The target is the 50S ribosomal protein L7ae-like protein from Eubacteriaceae.

Target sequence: MLKSFDANTIVVGTRQTVKMIKKDKVSRVYIAKDCDEPIQQRIANLCEEHGIEIEQVDTMEELGEAAGIERKTAAVAKLK

Starting nanobody, numbered sequentially rather than by an antibody scheme: QVQLVESGGGSVQAGGSLRLSCAASGNTSIIRVMGWFRQGPGKEREGVASILIRLNMTYYTDSVKGRFTISQDNAKNTIYLQMNSLKPEDTAMYFCAGLKEIKQGWYRPENYDYWGRGTQVTVSS

In silico complex, binder last:
């Protein structure tokens, strides 16, 4: 069961996750199993290239709820 | 050069379980994805489950979700497929495969670079 994140420690969404990975500011990524395959592939490749741990979450709805937003999200990045 | 050797196949009654193993040897560091495929009588080879070795991310075809589990033992360069609640339609030759890059289509056999010889799984009613 995914517990809620501290909002000051994360960024939410695929674009923000990719941006922060490239800035070397990410310690861990959470990705939803039901998001589009191109998104999963893009995030997985970046995490492998940058040595970042990744965790799968069952649904975009669960991940959005844990991130404290009123909508589903494909990805959340935990900041260093 | 990479070699893949499957084991653990056999015959079971419906509702039973089997655990498949695939040991990788040779230049295994170039493998990014490993997966299980199967080919039933009169059918094309299809993806069953895959795992991104370095990230420990897993994917499953819909028909096996909740029943099959792919896992790995990095120290042994081995992946496993735990197959529970087996059905007659799971009867197939099961193949281990390896892929050098993370790309779309984990379920597509034409994307995979290395293949084992297969192990037979037979599920009787």
């Amino acid at each position: 069961m995914l517990k809620s994140f501290d909002a000051n420690t994360i960024v939410v969404g695929t674009r923000q996750t990719v941006k922060m990975i490239k800035k070397d500011k990410v310690s861990r990524v959470y990705i939803a199993k039901d998001c589009d395959e191109p998104i999963q592939q893009r995030i997985a490749n970046l995490c492998e290239e940058h040595g970042i741990e990744i965790e799968q979450v069952d649904t975009m709805e669960e991940l959005g709820e844990a991130a404290g937003i009123e909508r589903k999200t494909a990805a959340v990045a935990k900041l260093k | 050069q990479v070699q893949l050797v499957e084991s653990g196949g056999g015959s079971v009654q419906a509702g039973g379980s089997l655990r498949l193993s695939c040991a990788a040897s040779g230049n295994t560091s170039i493998i990014r994805v490993m997966g299980w495929f199967r080919q039933g009588p009169g059918k094309e080879r299809e993806g069953v489950a895959s795992i991104l070795i370095r990230l420990n991310m897993t994917y499953y075809t819909d028909s096996v979700k909740g029943r099959f589990t792919i896992s790995q033992d990095n120290a042994k360069n081995t992946i496993y497929l735990q197959m529970n609640s087996l059905k007659p339609e799971d009867t197939a030759m099961y193949f281990c495969a390896g892929l050098k890059e993370i790309k779309q289509g984990w379920y597509r056999p034409e994307n995979y670079d290395y293949w084992g010889r297969g192990t037979q799984v037979t599920v009787s009613s």

Every structure and every effect on binding described here is a computed prediction, not a measurement.

In CDR2 of the binder, Met57 rests against the target's Ile54 and Gln56. How would mutating Met57 to Leu change the interaction? It is predicted to weaken it greatly. The mutant cannot be placed on the target with confidence, so there are no contacts to explain the loss, though a branched side chain may fit poorly where flexible methionine lies. The starting design remains the template, the best design so far, on which each mutant is built and against which it is judged.

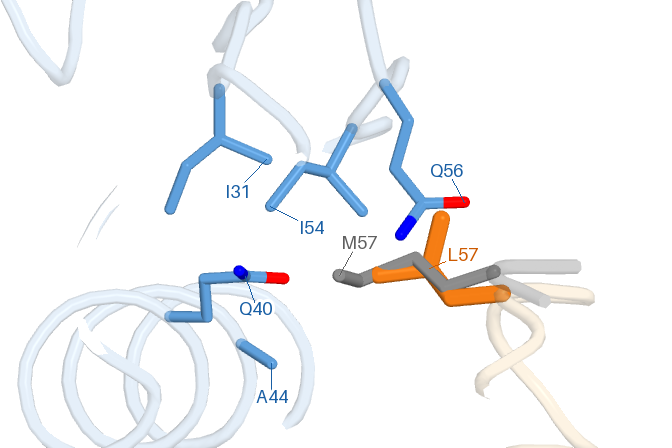
Met57 to Leu, with the old side chain in gray, the new one in orange, and target residues Ile31, Gln40, Ala44, Ile54 and Gln56 in blue. Each close-up shows one of several predicted models, with close polar atoms joined by dashes; the description keeps to bonds found in a majority of the models.

The binder's Pro109, in CDR3, has no lasting contact with the target. What is the predicted effect of Pro109 to Ala? Neutral. Alanine makes no steady contact either, and nearby shifts may offset each other: binder Tyr107 engages target Glu37, while binder Gln104 leaves target Pro38. The template keeps proline.

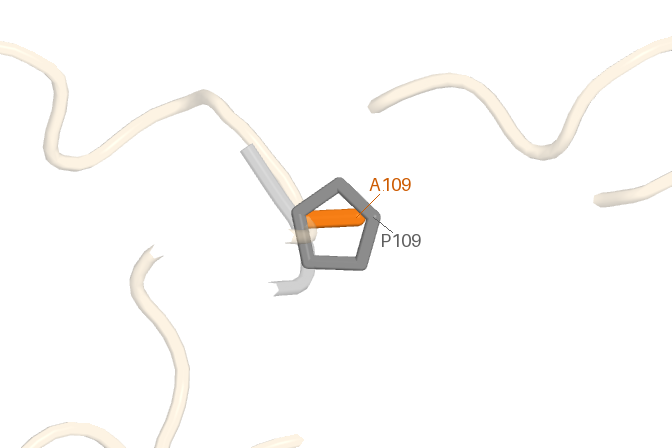
Pro109 to Ala, with no target residue close enough to be drawn.

Gln104 in CDR3 lies against the target's Glu37 and Pro38 and makes a backbone hydrogen bond to its Gln41. How does Gln104 to Ile alter the interaction? The modelled interaction is greatly enhanced. Isoleucine packs against target Glu37 and Gln41, and binder Ile102 now reaches target Ala44. The carbon-rich stems of these polar helix residues probably offer a surface that isoleucine covers better than a flexible amide does. This mutant becomes the template.

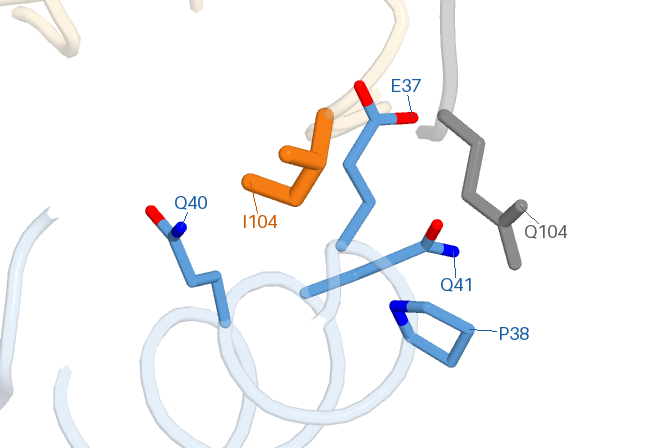
Gln104 to Ile, beside target residues Glu37, Pro38, Gln40 and Gln41.

Ile102, also in CDR3, now sits on the target's Ala44 and Asn45. Does Ile102 to Val make the binder stickier? No, it is predicted to be less sticky. Valine makes a backbone hydrogen bond to target Gln41 but gives up the packing, suggesting that it is too short to reach the helix well. Isoleucine stays.

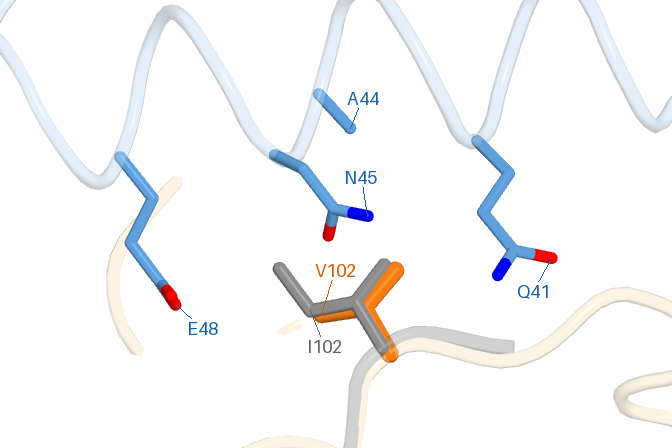
Ile102 to Val, near target residues Gln41, Ala44, Asn45 and Glu48.

Leu52 in CDR2 only grazes the target's Ala44. Would the Leu52 to Arg mutant bind more tightly or more loosely than the template? More tightly, by prediction. Arginine lies across target Ala44, hydrogen-bonds to Gln41 and Asn45, and forms a salt bridge with Glu48. Its length and charged tip appear well matched to this polar, acidic helix face. Among other shifts, binder Trp106 gains a backbone hydrogen bond to target Glu37, and binder Tyr59 loses its bond to target Gln40. Arg52 is carried forward.

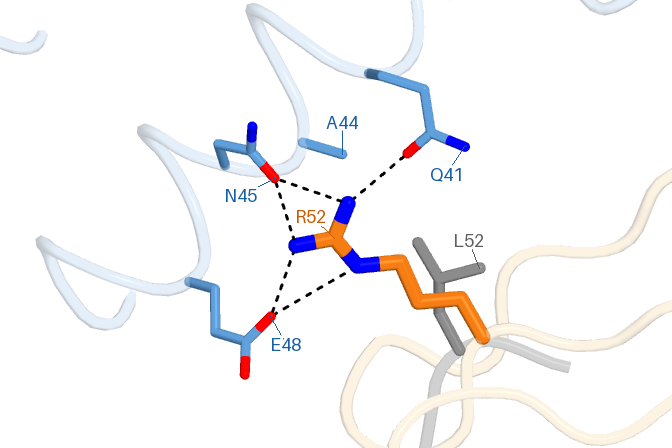
Leu52 to Arg, with target residues Gln41, Ala44, Asn45 and Glu48.

The binder's Met57 now touches target Ala44, Ile54 and Gln56. Does Met57 to Phe improve binding, or is it a liability? It is a predicted liability. The ring keeps those partners and adds target Ile31 and Gln40, so the contacts alone do not explain the decline. Touching more of the target need not mean fitting it better, and the template keeps methionine.

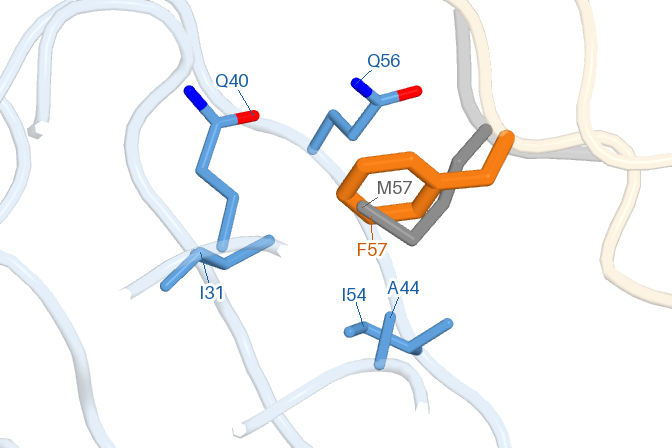
Met57 to Phe, among target residues Ile31, Gln40, Ala44, Ile54 and Gln56.

Thr58 in CDR2 hydrogen-bonds through both backbone and side chain to Gln56, on a strand of the target. How would Thr58 to Val change the interaction? The prediction is that it likely wouldn't. Valine has a similar shape but no hydroxyl, and it keeps only the backbone bond, which suggests that the hydroxyl adds little. The template is unchanged.

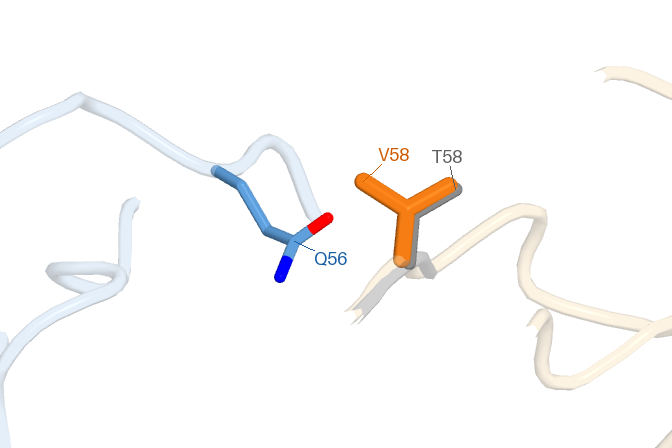
Thr58 to Val, next to target residue Gln56.

In the current template, Tyr59 of CDR2 hydrogen-bonds to the target's Gln41. What is the computed effect of Tyr59 to Phe on binding? Positive. Without its hydroxyl, the ring settles against target Gln40 and Gln41. Binder Met57 trades target Ile54 for Gln40, and binder Trp106 comes to rest on target Glu37. The site seems to reward nonpolar packing on the glutamines more than a hydrogen bond to them. Phe59 joins the template.

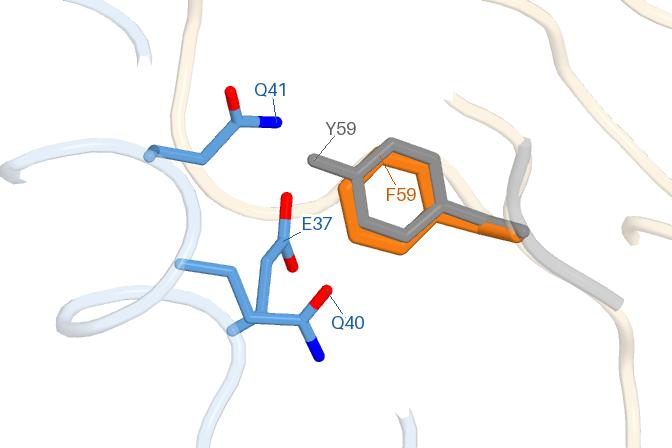
Tyr59 to Phe, beside target residues Glu37, Gln40 and Gln41.

The binder's Arg52 hydrogen-bonds to target Gln41 and Asn45, leans on Ala44 and Asn45, and pairs with Glu48. How does Arg52 to Leu alter the interaction? The predicted interaction is sharply diminished. Leucine merely brushes target Ala44, and binder Arg54 also loses a salt bridge to target Glu48. New backbone hydrogen bonds from CDR3 to target Gln41 apparently cannot replace the polar network of Arg52, which is retained.

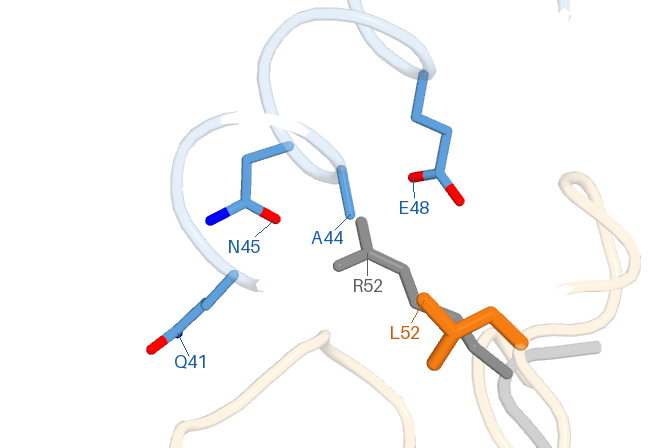
Arg52 to Leu, with target residues Gln41, Ala44, Asn45 and Glu48.

The binder's Ile102 is by now in only light contact with target Gln41 and Asn45. Does Ile102 to Leu make the binder stickier? No, it is modelled as about equally sticky. Leucine skims target Asn45 and Glu48. Together with the valine result, this hints that size matters more here than the position of the branch, although the templates differ. Ile102 remains.

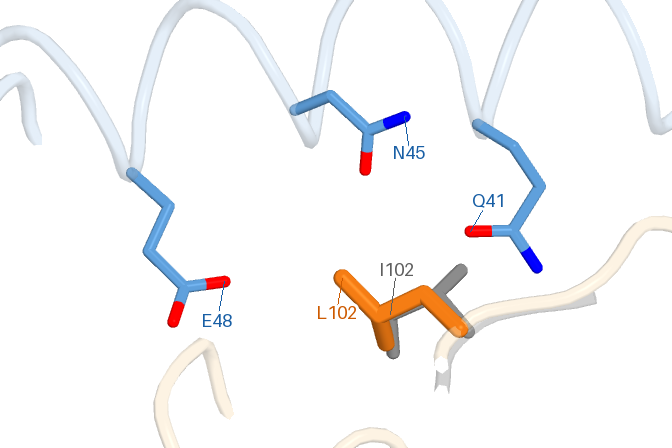
Ile102 to Leu, near target residues Gln41, Asn45 and Glu48.

The binder's Ile104 packs against target Pro38 and Gln41. Would the Ile104 to Leu mutant bind more tightly or more loosely? Neither; it is expected to bind about as well. Leucine covers the same residues and also target Glu37, so a similarly sized hydrophobic side chain seems to do the same job. The template keeps isoleucine.

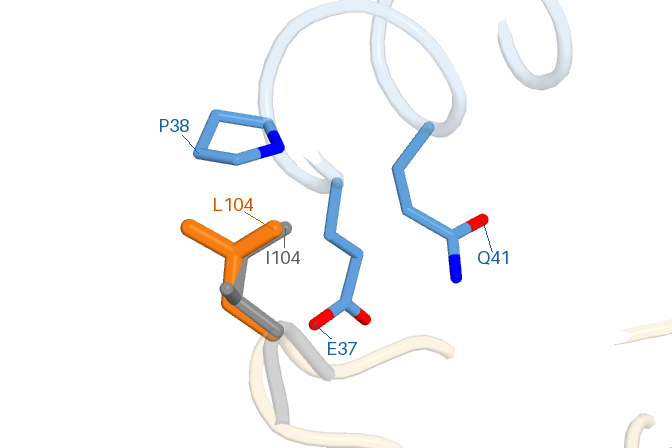
Ile104 to Leu, beside target residues Glu37, Pro38 and Gln41.

The ring of the binder's Phe59 lies on target Gln40 and Gln41. Is Phe59 to Arg an improvement or a liability? It is predicted to be a severe liability. Arginine contacts target Glu37 without forming a salt bridge and hydrogen-bonds to Gln40, while binder Arg52 loses its bond to target Gln41. Giving up the ring's packing and disturbing that neighbor probably outweigh the new contacts. Phe59 stays.

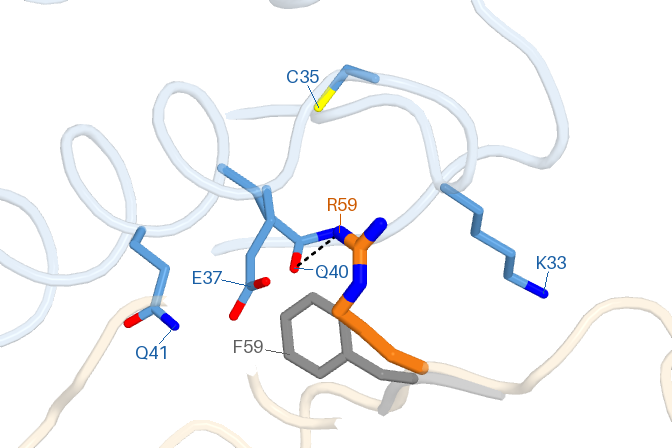
Phe59 to Arg, with target residues Lys33, Cys35, Glu37, Gln40 and Gln41.

With Phe59 in place, the binder's Met57 touches target Gln40, Ala44 and Gln56. How would Met57 to Phe change the interaction in this setting? By prediction, it likely wouldn't. The ring adds target Ile31 and Ile54, and binder Phe59 reaches target Glu37, but binder Arg52 stops packing against target Asn45. The same mutation is unfavorable in the Tyr59 template, so its cost appears to depend on its neighbors. Methionine is kept.

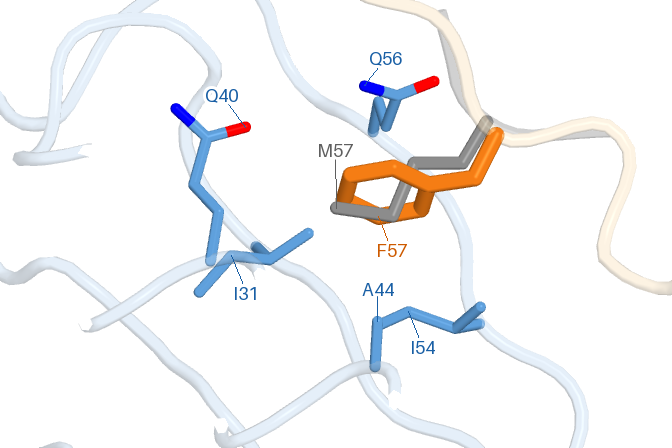
Met57 to Phe, shown with target residues Ile31, Gln40, Ala44, Ile54 and Gln56.

The binder's Phe59 still covers target Gln40 and Gln41. What is the predicted effect of Phe59 to Asn? Negative. Asparagine hardly reaches target Gln40, and binder Trp106 no longer rests on target Glu37. A small polar side chain probably leaves bare the surface that the ring covers. The template is unchanged.

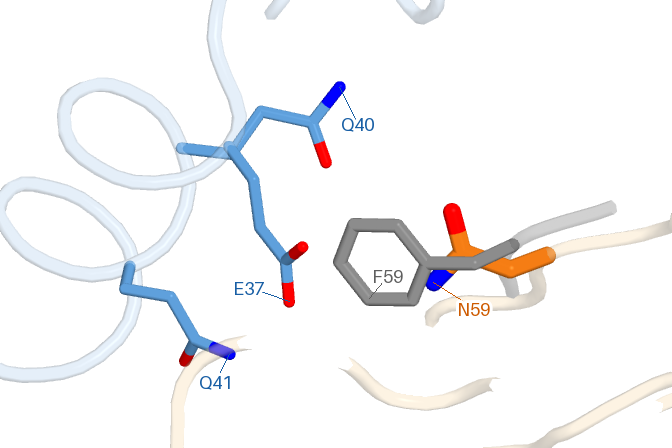
Phe59 to Asn, near target residues Glu37, Gln40 and Gln41.

Leu55 in CDR2 sits between Ala44 and Glu48 of the target's helix and Ile54 of its strand. How does Leu55 to Phe alter the interaction? The computed interaction is enhanced. Phenylalanine keeps those contacts and adds target Cys47, plausibly filling the groove between helix and strand more fully. Charge pairs shift too: binder Arg54 gains a salt bridge to target Glu53, while Arg32 in CDR1 loses its bridge to target Glu48. This mutant becomes the template.

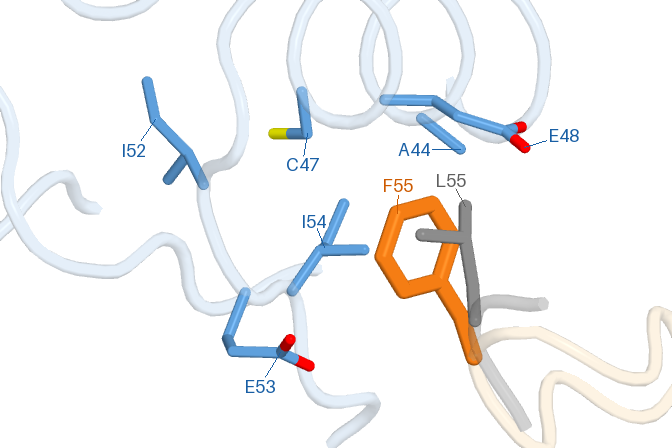
Leu55 to Phe, among target residues Ala44, Cys47, Glu48, Ile52, Glu53 and Ile54.

The binder's Ile104 continues to lie against target Pro38 and Gln41. Does Ile104 to His make the binder stickier? No, about equally sticky, according to the prediction. Histidine keeps the contact with target Pro38, while binder Ile102 takes up packing on target Gln41. A polar ring thus seems able to serve here, so the site need not be strictly aliphatic. Isoleucine is retained.

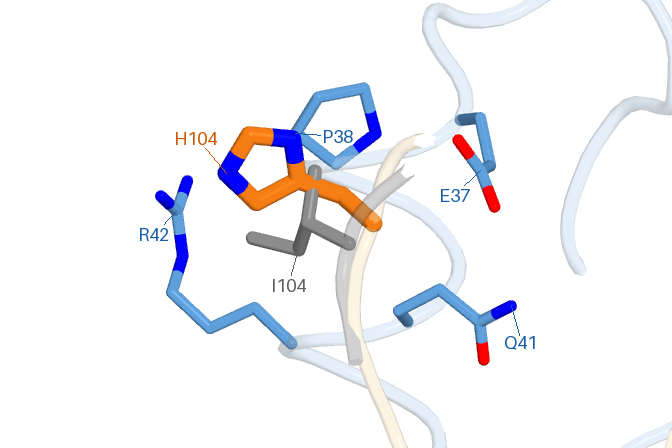
Ile104 to His, beside target residues Glu37, Pro38, Gln41 and Arg42.

The binder's Arg52 spans target Ala44, with hydrogen bonds to Gln41 and Asn45 and a salt bridge to Glu48. Would the Arg52 to Asn mutant bind more tightly or more loosely? Far more loosely, as modelled. Asparagine makes no lasting contact, and a restored salt bridge from binder Arg32 to target Glu48 does not compensate. Polarity alone appears insufficient without arginine's reach and charge, and Arg52 stays.

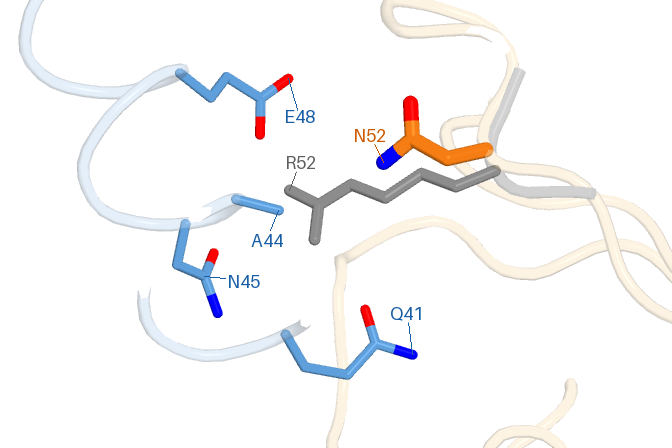
Arg52 to Asn, with target residues Gln41, Ala44, Asn45 and Glu48.

The best design overall combines Leu52 to Arg, Leu55 to Phe, Tyr59 to Phe and Gln104 to Ile. It is predicted to bind far better than the starting nanobody, and its interface is modelled with confidence.

Final sequence: QVQLVESGGGSVQAGGSLRLSCAASGNTSIIRVMGWFRQGPGKEREGVASIRIRFNMTFYTDSVKGRFTISQDNAKNTIYLQMNSLKPEDTAMYFCAGLKEIKIGWYRPENYDYWGRGTQVTVSS

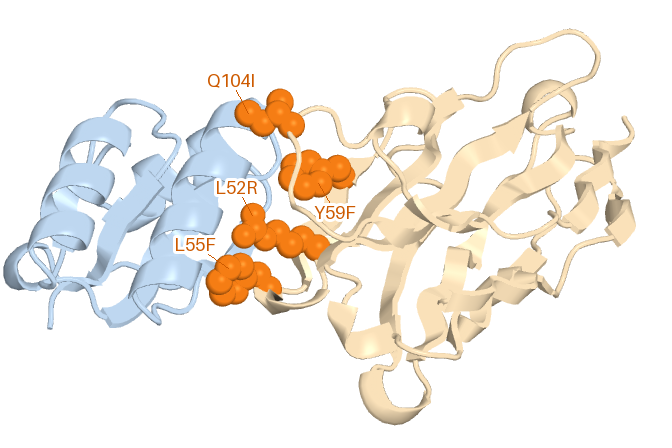
The whole final complex, with the target in pale blue, the binder in pale orange, and the side chains that differ from the start as orange spheres.

The predictions favor a binder whose CDR2 and CDR3 cover the target's helical face from Glu37 to Glu48 and the adjoining strand. In CDR2, they favor a long, positive arginine at 52 to link target Gln41, Asn45 and Glu48, with phenylalanine at 55 between helix and strand and at 59 over target Gln40 and Gln41. Flexible methionine is unsurpassed among the residues tried at binder position 57, while position 58 seems to work through its backbone. In CDR3, position 104 is served about equally by isoleucine, leucine or histidine against target Pro38, and position 102 by isoleucine or leucine, while Gly105 and Trp106 make backbone hydrogen bonds to target Glu37.

On the binder, the predictions most strongly disfavor leucine or asparagine at 52, leucine at 57, arginine at 59 and glutamine at 104. They also count against asparagine or tyrosine at 59 and valine at 102, and they show no benefit from the added bulk of phenylalanine at 57.